Target, a DUF3168 domain-containing protein from a marine sediment metagenome (possibly one domain of it): MTLHEAIGYRLINSTDITALVSAAKITHGDRPQGGVPCINFFMAGYIPIANGVVESTLFQISCRAAKAEDAVAIAREVAFLFHNLKAVVNGFDFRMGTVENQLLLKEPDTELWHVPIDIRFSNLDSTVN

Starting design, a 91-residue minibinder: SEKGRKKVEDLLPIVTIGIKPKKYYQKLKEINRKYRKKLLEEMEKYKDLTDEEEIRKAFEKIKEKLKKELEKEIKEKGLEGPSVKFELNIR

The two are predicted to dock like this:
Amino acid sequence: MTLHEAIGYRLINSTDITALVSAAKITHGDRPQGGVPCINFFMAGYIPIANGVVESTLFQISCRAAKAEDAVAIAREVAFLFHNLKAVVNGFDFRMGTVENQLLLKEPDTELWHVPIDIRFSNLDSTVN
Amino acid sequence: SEKGRKKVEDLLPIVTIGIKPKKYYQKLKEINRKYRKKLLEEMEKYKDLTDEEEIRKAFEKIKEKLKKELEKEIKEKGLEGPSVKFELNIR
Repeated sequence: MTLHEAIGYRLINSTDITALVSAAKITHGDRPQGGVPCINFFMAGYIPIANGVVESTLFQISCRAAKAEDAVAIAREVAFLFHNLKAVVNGFDFRMGTVENQLLLKEPDTELWHVPIDIRFSNLDSTVN
Repeated sequence: SEKGRKKVEDLLPIVTIGIKPKKYYQKLKEINRKYRKKLLEEMEKYKDLTDEEEIRKAFEKIKEKLKKELEKEIKEKGLEGPSVKFELNIR
């Protein structure tokens, strides 16, 4: 399984996350339909190391809600799931996850609150594993 | 960890910069990354503490120092307006 599939798997199988955001509202790529609360996540950067044997991949995990405190609460649980993560999750070897950024935005067109969290993952390339 | 004891490495110290959309986003993101790193480096100095109250006290000292530095940097770079919040999240 790929990194983005493992991130999604970990999110939807966390009871702390799904207590705040329905699994159907957690998507790779674009935001889900049907409003908030929701999470979407996507790759924001990629650095291959040692001829692609090791990867450094930046993901943005965007948490949205109608209230600022709710978006921050979702983001807090996301950060707990991935910060300093070293574990095998459904056969994917998370070598290290690091929260690099957290911002809090109010989107003016929808009046929704958005917390984009940047998390950097170090892992072995799936083609080498 | 042990009951009533905490490992600093298991805690989630976080700095959040609240901004208006698009304006200064990348600059403030770079500043947030810098101060997130500084926050983690300062917390590492207290890695041997296990008492939650002592850890929170250390965090408040770090927060006071880094918040002043961060707000000064934002002002010097002409990026005034964002809010800054430091949190120590303990599960």

The site spans a helical face of the target, including R76, E77, A79, F80 and nearby D16, the loop residues H83 and N84, and a sheet whose exposed strand runs from T98 to L105. The binder's first strand lies along that target strand, its first helix rests against it, and its second strand and C-terminus reach the helical face. All structures and binding effects here are computed predictions, and none is an experimental measurement.

What does L12K+L28I+R91K do to the starting design?

Result: It scores far below the start, and no reliable complex emerges. Binder L12 originally rests on target A79, F80 and H83, while R91 forms salt bridges with D16 and E77 and lies against F80. L28 only grazes L103. A charge in the greasy patch or the loss of arginine's broad tip could be costly, but the effects cannot be separated.

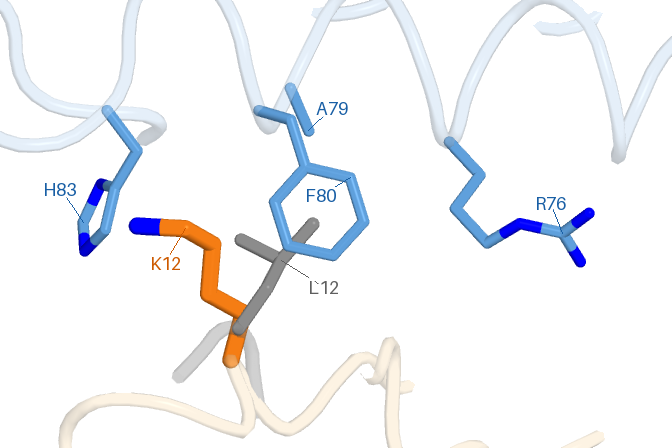
L12K beside target R76, A79, F80 and H83, with the old side chain gray, the new one orange and target residues blue. Only one of the repeated predictions is pictured each time, with dashes for its possible hydrogen bonds; the text goes by what most predictions agree on, which may be fewer bonds.

How does D10N fare?

Result: It scores level with the start, which remains the running best. Binder D10 has no lasting target contact, and asparagine merely brushes F80. Binder R33 and R36 add packing on target E100 and V99, to no net benefit. The charge at this loop position appears dispensable.

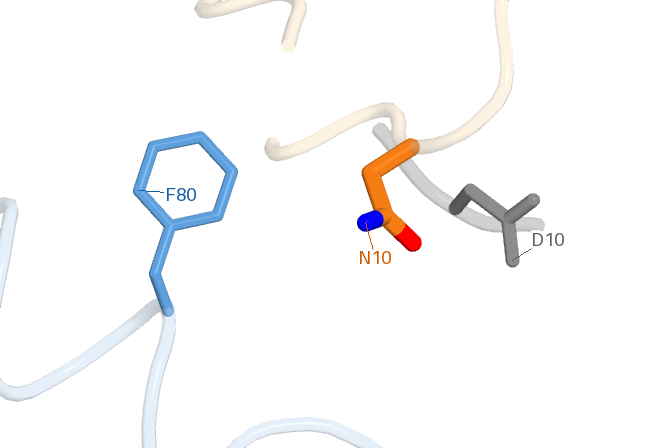
D10N with target F80.

What happens with P21S?

Result: The substitution is predicted to impair binding severely, leaving the pose uncertain. Binder P21 sits against target P108 in the loop after the first strand. Serine offers less nonpolar surface and frees a backbone that proline restrains, and either loss might unsettle the strand.

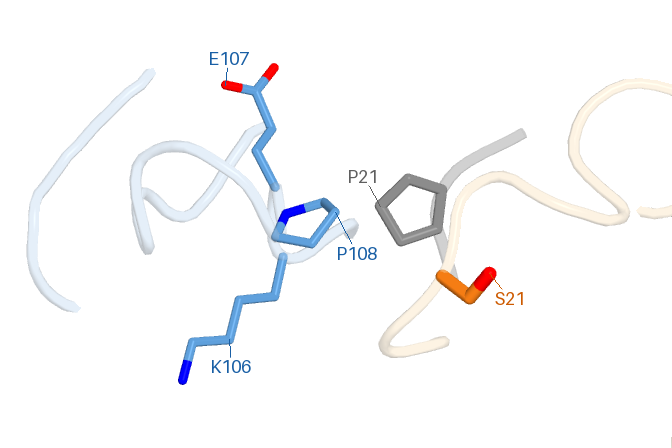
P21S near target K106, E107 and P108.

What is the effect of V15T?

Result: The variant scores far below the running best and has no dependable placement. Binder V15 hardly reaches target Q102, so the contacts do not explain this. Threonine has valine's shape but carries a hydroxyl, which may disturb nonpolar packing within the binder.

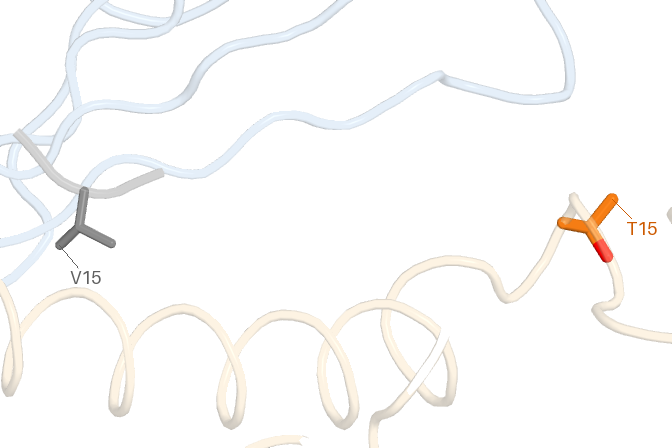
V15T overlaid on the earlier design's pose, with no target residue near enough to draw.

How does L12S compare?

Result: It is predicted to impair binding greatly, and the complex becomes unreliable. Serine is too small and polar to cover target A79, F80 and H83 as leucine does. This lone substitution suggests that the patch needs a hydrophobic partner, and that L12K could have been enough to undo the earlier combination.

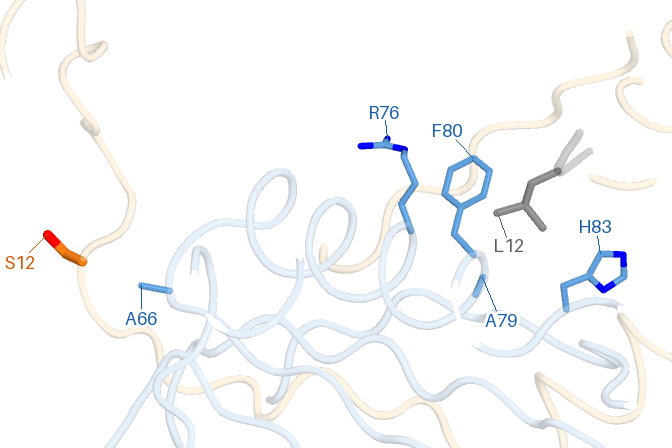
L12S overlaid on the earlier pose, among target A66, R76, A79, F80 and H83.

What comes of I14A+K29E+L40K?

Result: The combination scores far below the running best, with no clear binding mode. In the starting design, binder I14 leans on target Q102, K29 lies across N101 and L103 and pairs with D118, and L40 skims H83. Alanine would remove packing, and glutamate would face a like charge at D118. Both are plausible causes, though neither is isolated.

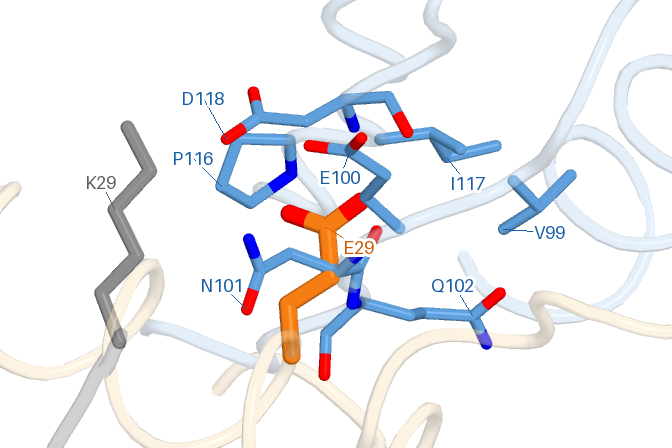
K29E overlaid on the earlier pose, near target V99 to Q102 and P116 to D118.

What does L11A+L28N+N32P change?

Result: Predicted binding is severely impaired, and the binder finds no trustworthy position. Binder L11 and L28 make only glancing contact with target H83 and L103, whereas N32 hydrogen-bonds to the Q102 backbone and rests on L103. Proline cannot donate that bond and tends to bend helices. Losing the leucines might also weaken the fold, so the cause stays open.

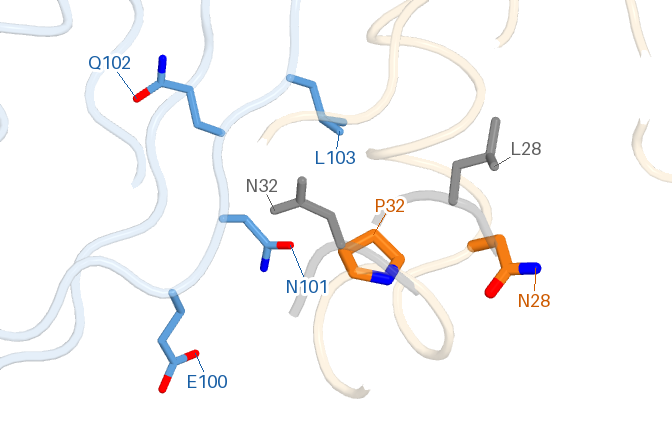
N32P and L28N overlaid on the earlier pose, beside target E100 to L103.

Where does I19A+R36Q+R56E land?

Result: It scores far below the running best, without a settled pose. Before the change, binder I19 shares a backbone hydrogen bond with target L104 and packs against L105. R36 hydrogen-bonds to H83 and the V99 backbone, and R56 has no persistent target contact. Trimming I19 could loosen the end of the strand, but no single substitution can be blamed.

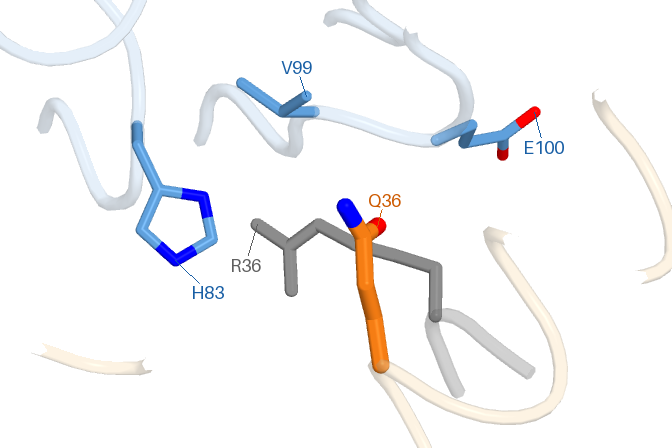
R36Q overlaid on the earlier pose, with target H83, V99 and E100.

What is the effect of G18E?

Result: It is predicted to improve binding greatly and becomes the running best. Glycine scarcely meets target L104, while glutamate lays its side chain against it. Binder N32 gains a hydrogen bond to N101 and R36 packs on V99, although I19 leaves L105 and R33 loses its bond to N101. The added packing probably helps, and replacing a flexible glycine may steady the strand.

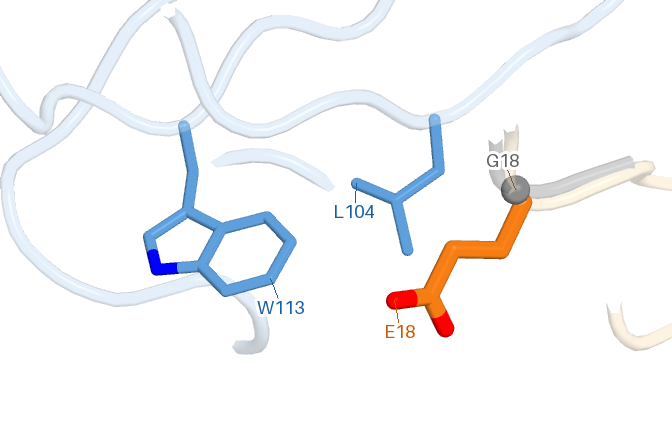
G18E with target L104 and W113.

How does P13F+L40K+N89F fare on top of G18E?

Result: It scores above the running best, and all three substitutions are carried forward. Binder F89 contacts target R76 and F80 as asparagine did, but an aromatic ring should suit that ring and arginine's flat tip better. K40 gives up leucine's packing on H83 and just grazes T98. Position 13 stays out of steady contact, though removing proline may ease the strand's geometry.

Elsewhere, binder D10 and L11 gain backbone hydrogen bonds with target H83, and I14 reaches V99, while R36 loses its bond to H83. The credit belongs to the set as a whole.

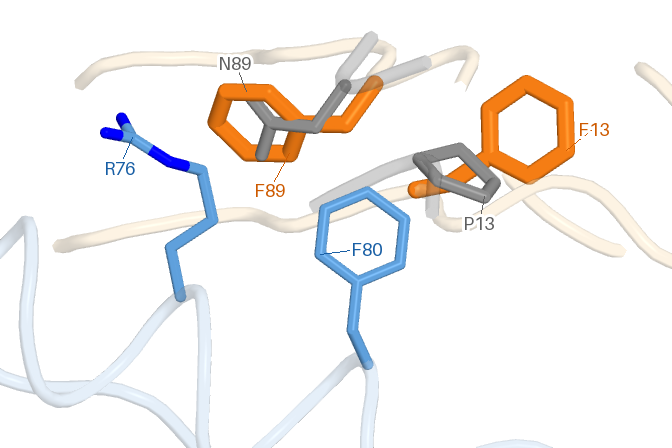
N89F and P13F, shown with target R76 and F80.

What happens with E18V?

Result: The variant scores far below the running best. Valine still rests on target L104, and binder I17 and Y25 gain packing on L103 and L105. However, D10 loses its bond to H83, I14 leaves V99, and T16 stops packing against Q102. Touching L104 is evidently not enough. Since glutamate outdoes both glycine and valine, its length, unbranched base or charge may matter.

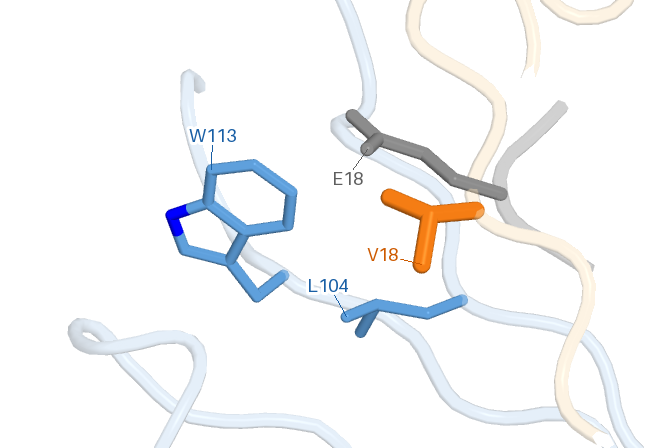
E18V with target L104 and W113.

How does T16S compare?

Result: It is predicted to impair binding sharply, and the docking becomes uncertain. Binder T16 hydrogen-bonds to target Q102 and nestles against Q102 and L103. Serine keeps the hydroxyl but lacks the methyl group, which suggests that threonine's packing or its preference for strands is needed too.

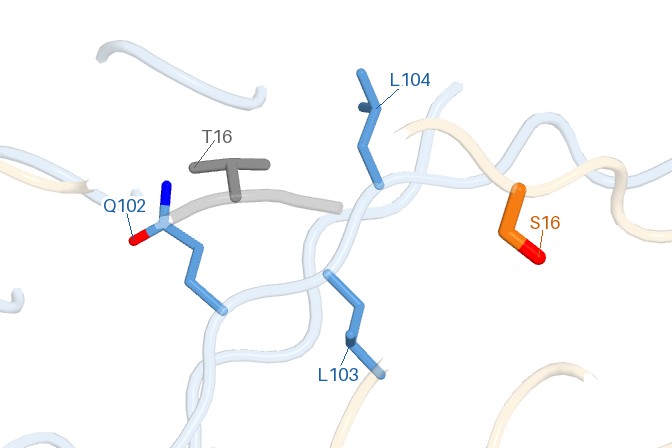
T16S overlaid on the earlier pose, beside target Q102, L103 and L104.

What does I17T do?

Result: It scores far below the running best and yields no convincing complex. Binder I17 pairs with target Q102 and L104 through backbone hydrogen bonds. Threonine could make the same bonds, so they alone do not explain the drop. The larger nonpolar side chain may help hold the strand in position.

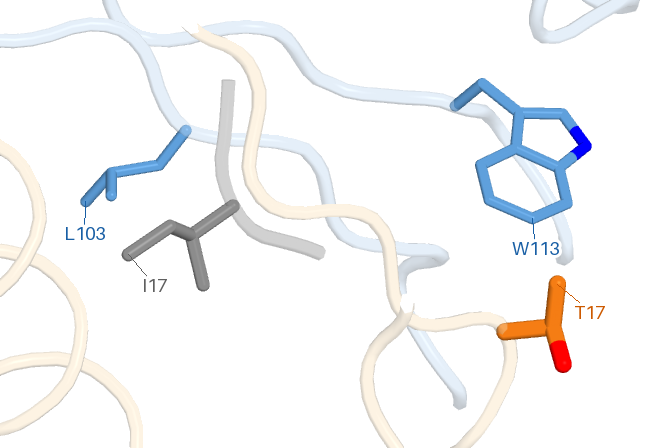
I17T overlaid on the earlier pose, with target L103 and W113.

What comes of R36P?

Result: Predicted binding is essentially unchanged, and the running best stays. Binder R36 hydrogen-bonds to the target V99 backbone and lies on V99 and E100, while proline keeps only the E100 contact. Binder Y25 gains packing on L105, as K29 and N32 lose theirs on N101 and L103, respectively. Arginine's hydrogen bond seems expendable, and even proline is tolerated at this point in the helix.

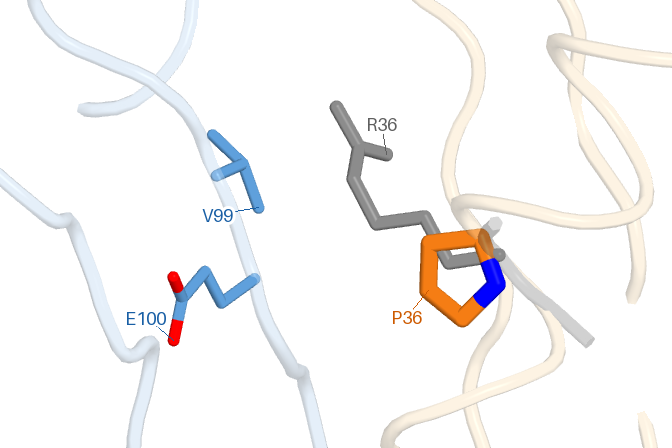
R36P with target V99 and E100.

How does D10G fare?

Result: It is predicted to impair binding heavily. In the running best, binder D10 has a backbone hydrogen bond with target H83, whereas glycine only brushes H83 and N84. Packing of binder I14 on V99 and of T16 on Q102 also disappears. Asparagine was tolerated in the starting design, so glycine's flexibility is a likelier cause than the missing charge.

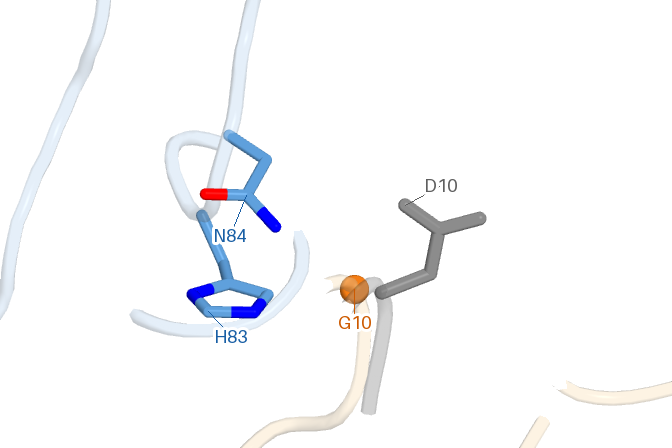
D10G with target H83 and N84.

Where does L12P+V15T+R36K land?

Result: It falls far below the running best, with no reliable pose. Proline replaces the binder leucine that covers target A79, F80 and H83, and it fits poorly in strands. V15 has only a faint contact with Q102, and lysine replaces the arginine at V99 and E100. L12S and V15T each scored far lower alone, so those positions are the likelier causes.

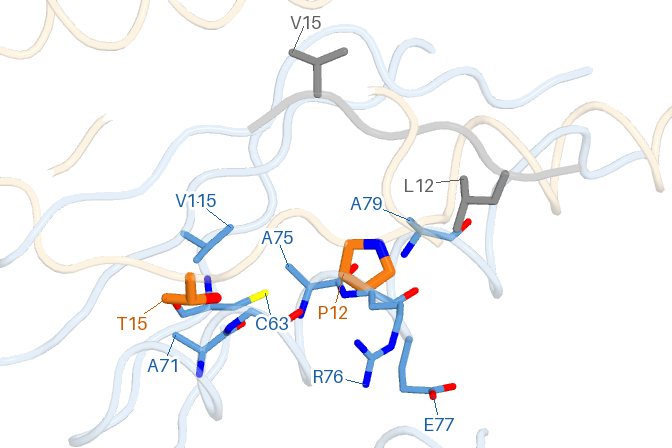
L12P and V15T overlaid on the earlier pose, with target residues including A75, R76, E77 and A79.

What is the effect of R36Q?

Result: It is predicted to improve binding and becomes the running best. Glutamine keeps the packing on target V99 and E100 while dropping the hydrogen bond to the V99 backbone. Binder Y25 gains contact with L105, and E9 takes over from D10 in bonding to H83. A shorter, neutral side chain that still covers both V99 and E100 may fit best. The earlier drop with I19A+R36Q+R56E now points toward the other two substitutions, although the background differs.

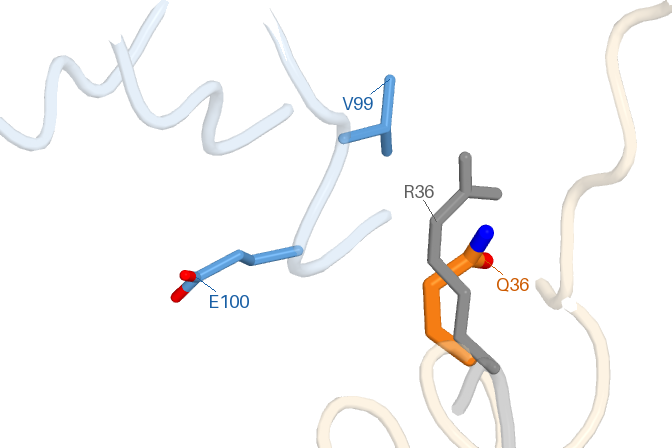
R36Q with target V99 and E100.

What does F89Y change?

Result: It scores on a par with the running best, so phenylalanine stays. Tyrosine rests on target R76 and F80 in the same way, and binder Y25 loses its contact with L105. The ring appears to supply what this spot uses, with no evident benefit from the hydroxyl.

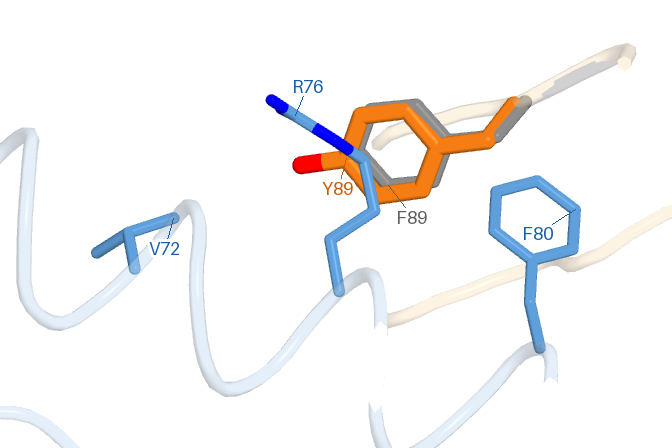
F89Y with target V72, R76 and F80.

The best design overall carries P13F+G18E+R36Q+L40K+N89F. It scores far above the start, and its interface is predicted with confidence.

Final design: SEKGRKKVEDLLFIVTIEIKPKKYYQKLKEINRKYQKKLKEEMEKYKDLTDEEEIRKAFEKIKEKLKKELEKEIKEKGLEGPSVKFELFIR

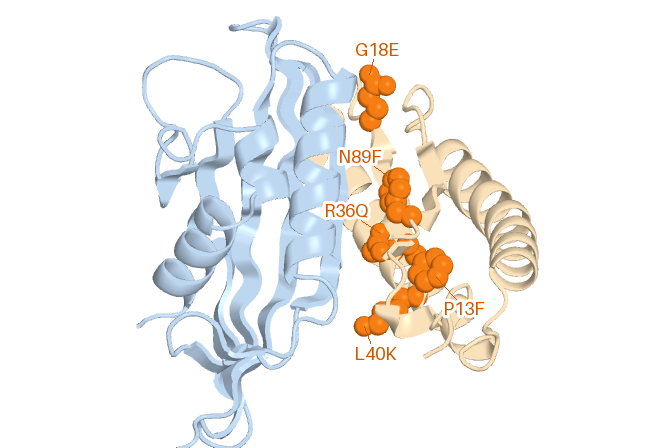
The whole final complex, with the target pale blue, the binder pale orange and side chains that differ from the start as orange spheres.

What does this target want from a binder?

The predictions favor a well-supported strand whose backbone, at binder I17 and I19, pairs with target Q102 and L104. Along it they favor threonine at 16 for bonding and packing at Q102, glutamate at 18 against L104, and nonpolar V15 and I17, followed by proline at 21 in the loop. Binder I14 and I19 add packing at the strand's two ends.

On the target's helical face, they favor leucine at binder 12 over A79, F80 and H83. Either phenylalanine or tyrosine serves at 89 against R76 and F80, though the advantage over asparagine is not isolated. From the binder's helix, glutamine at 36 is preferred over V99 and E100. The final model also keeps Y25 on L103 and L105, N32 bonded to N101 and Q102, K29 paired with D118, and R91 paired with D16 and E77, but none of these is tested alone.

The predictions argue against glycine at binder 10, serine at 12, 16 or 21, threonine at 15 or 17, and glycine or valine at 18. Even conservative-looking substitutions in and around the pairing strand can carry a large predicted cost.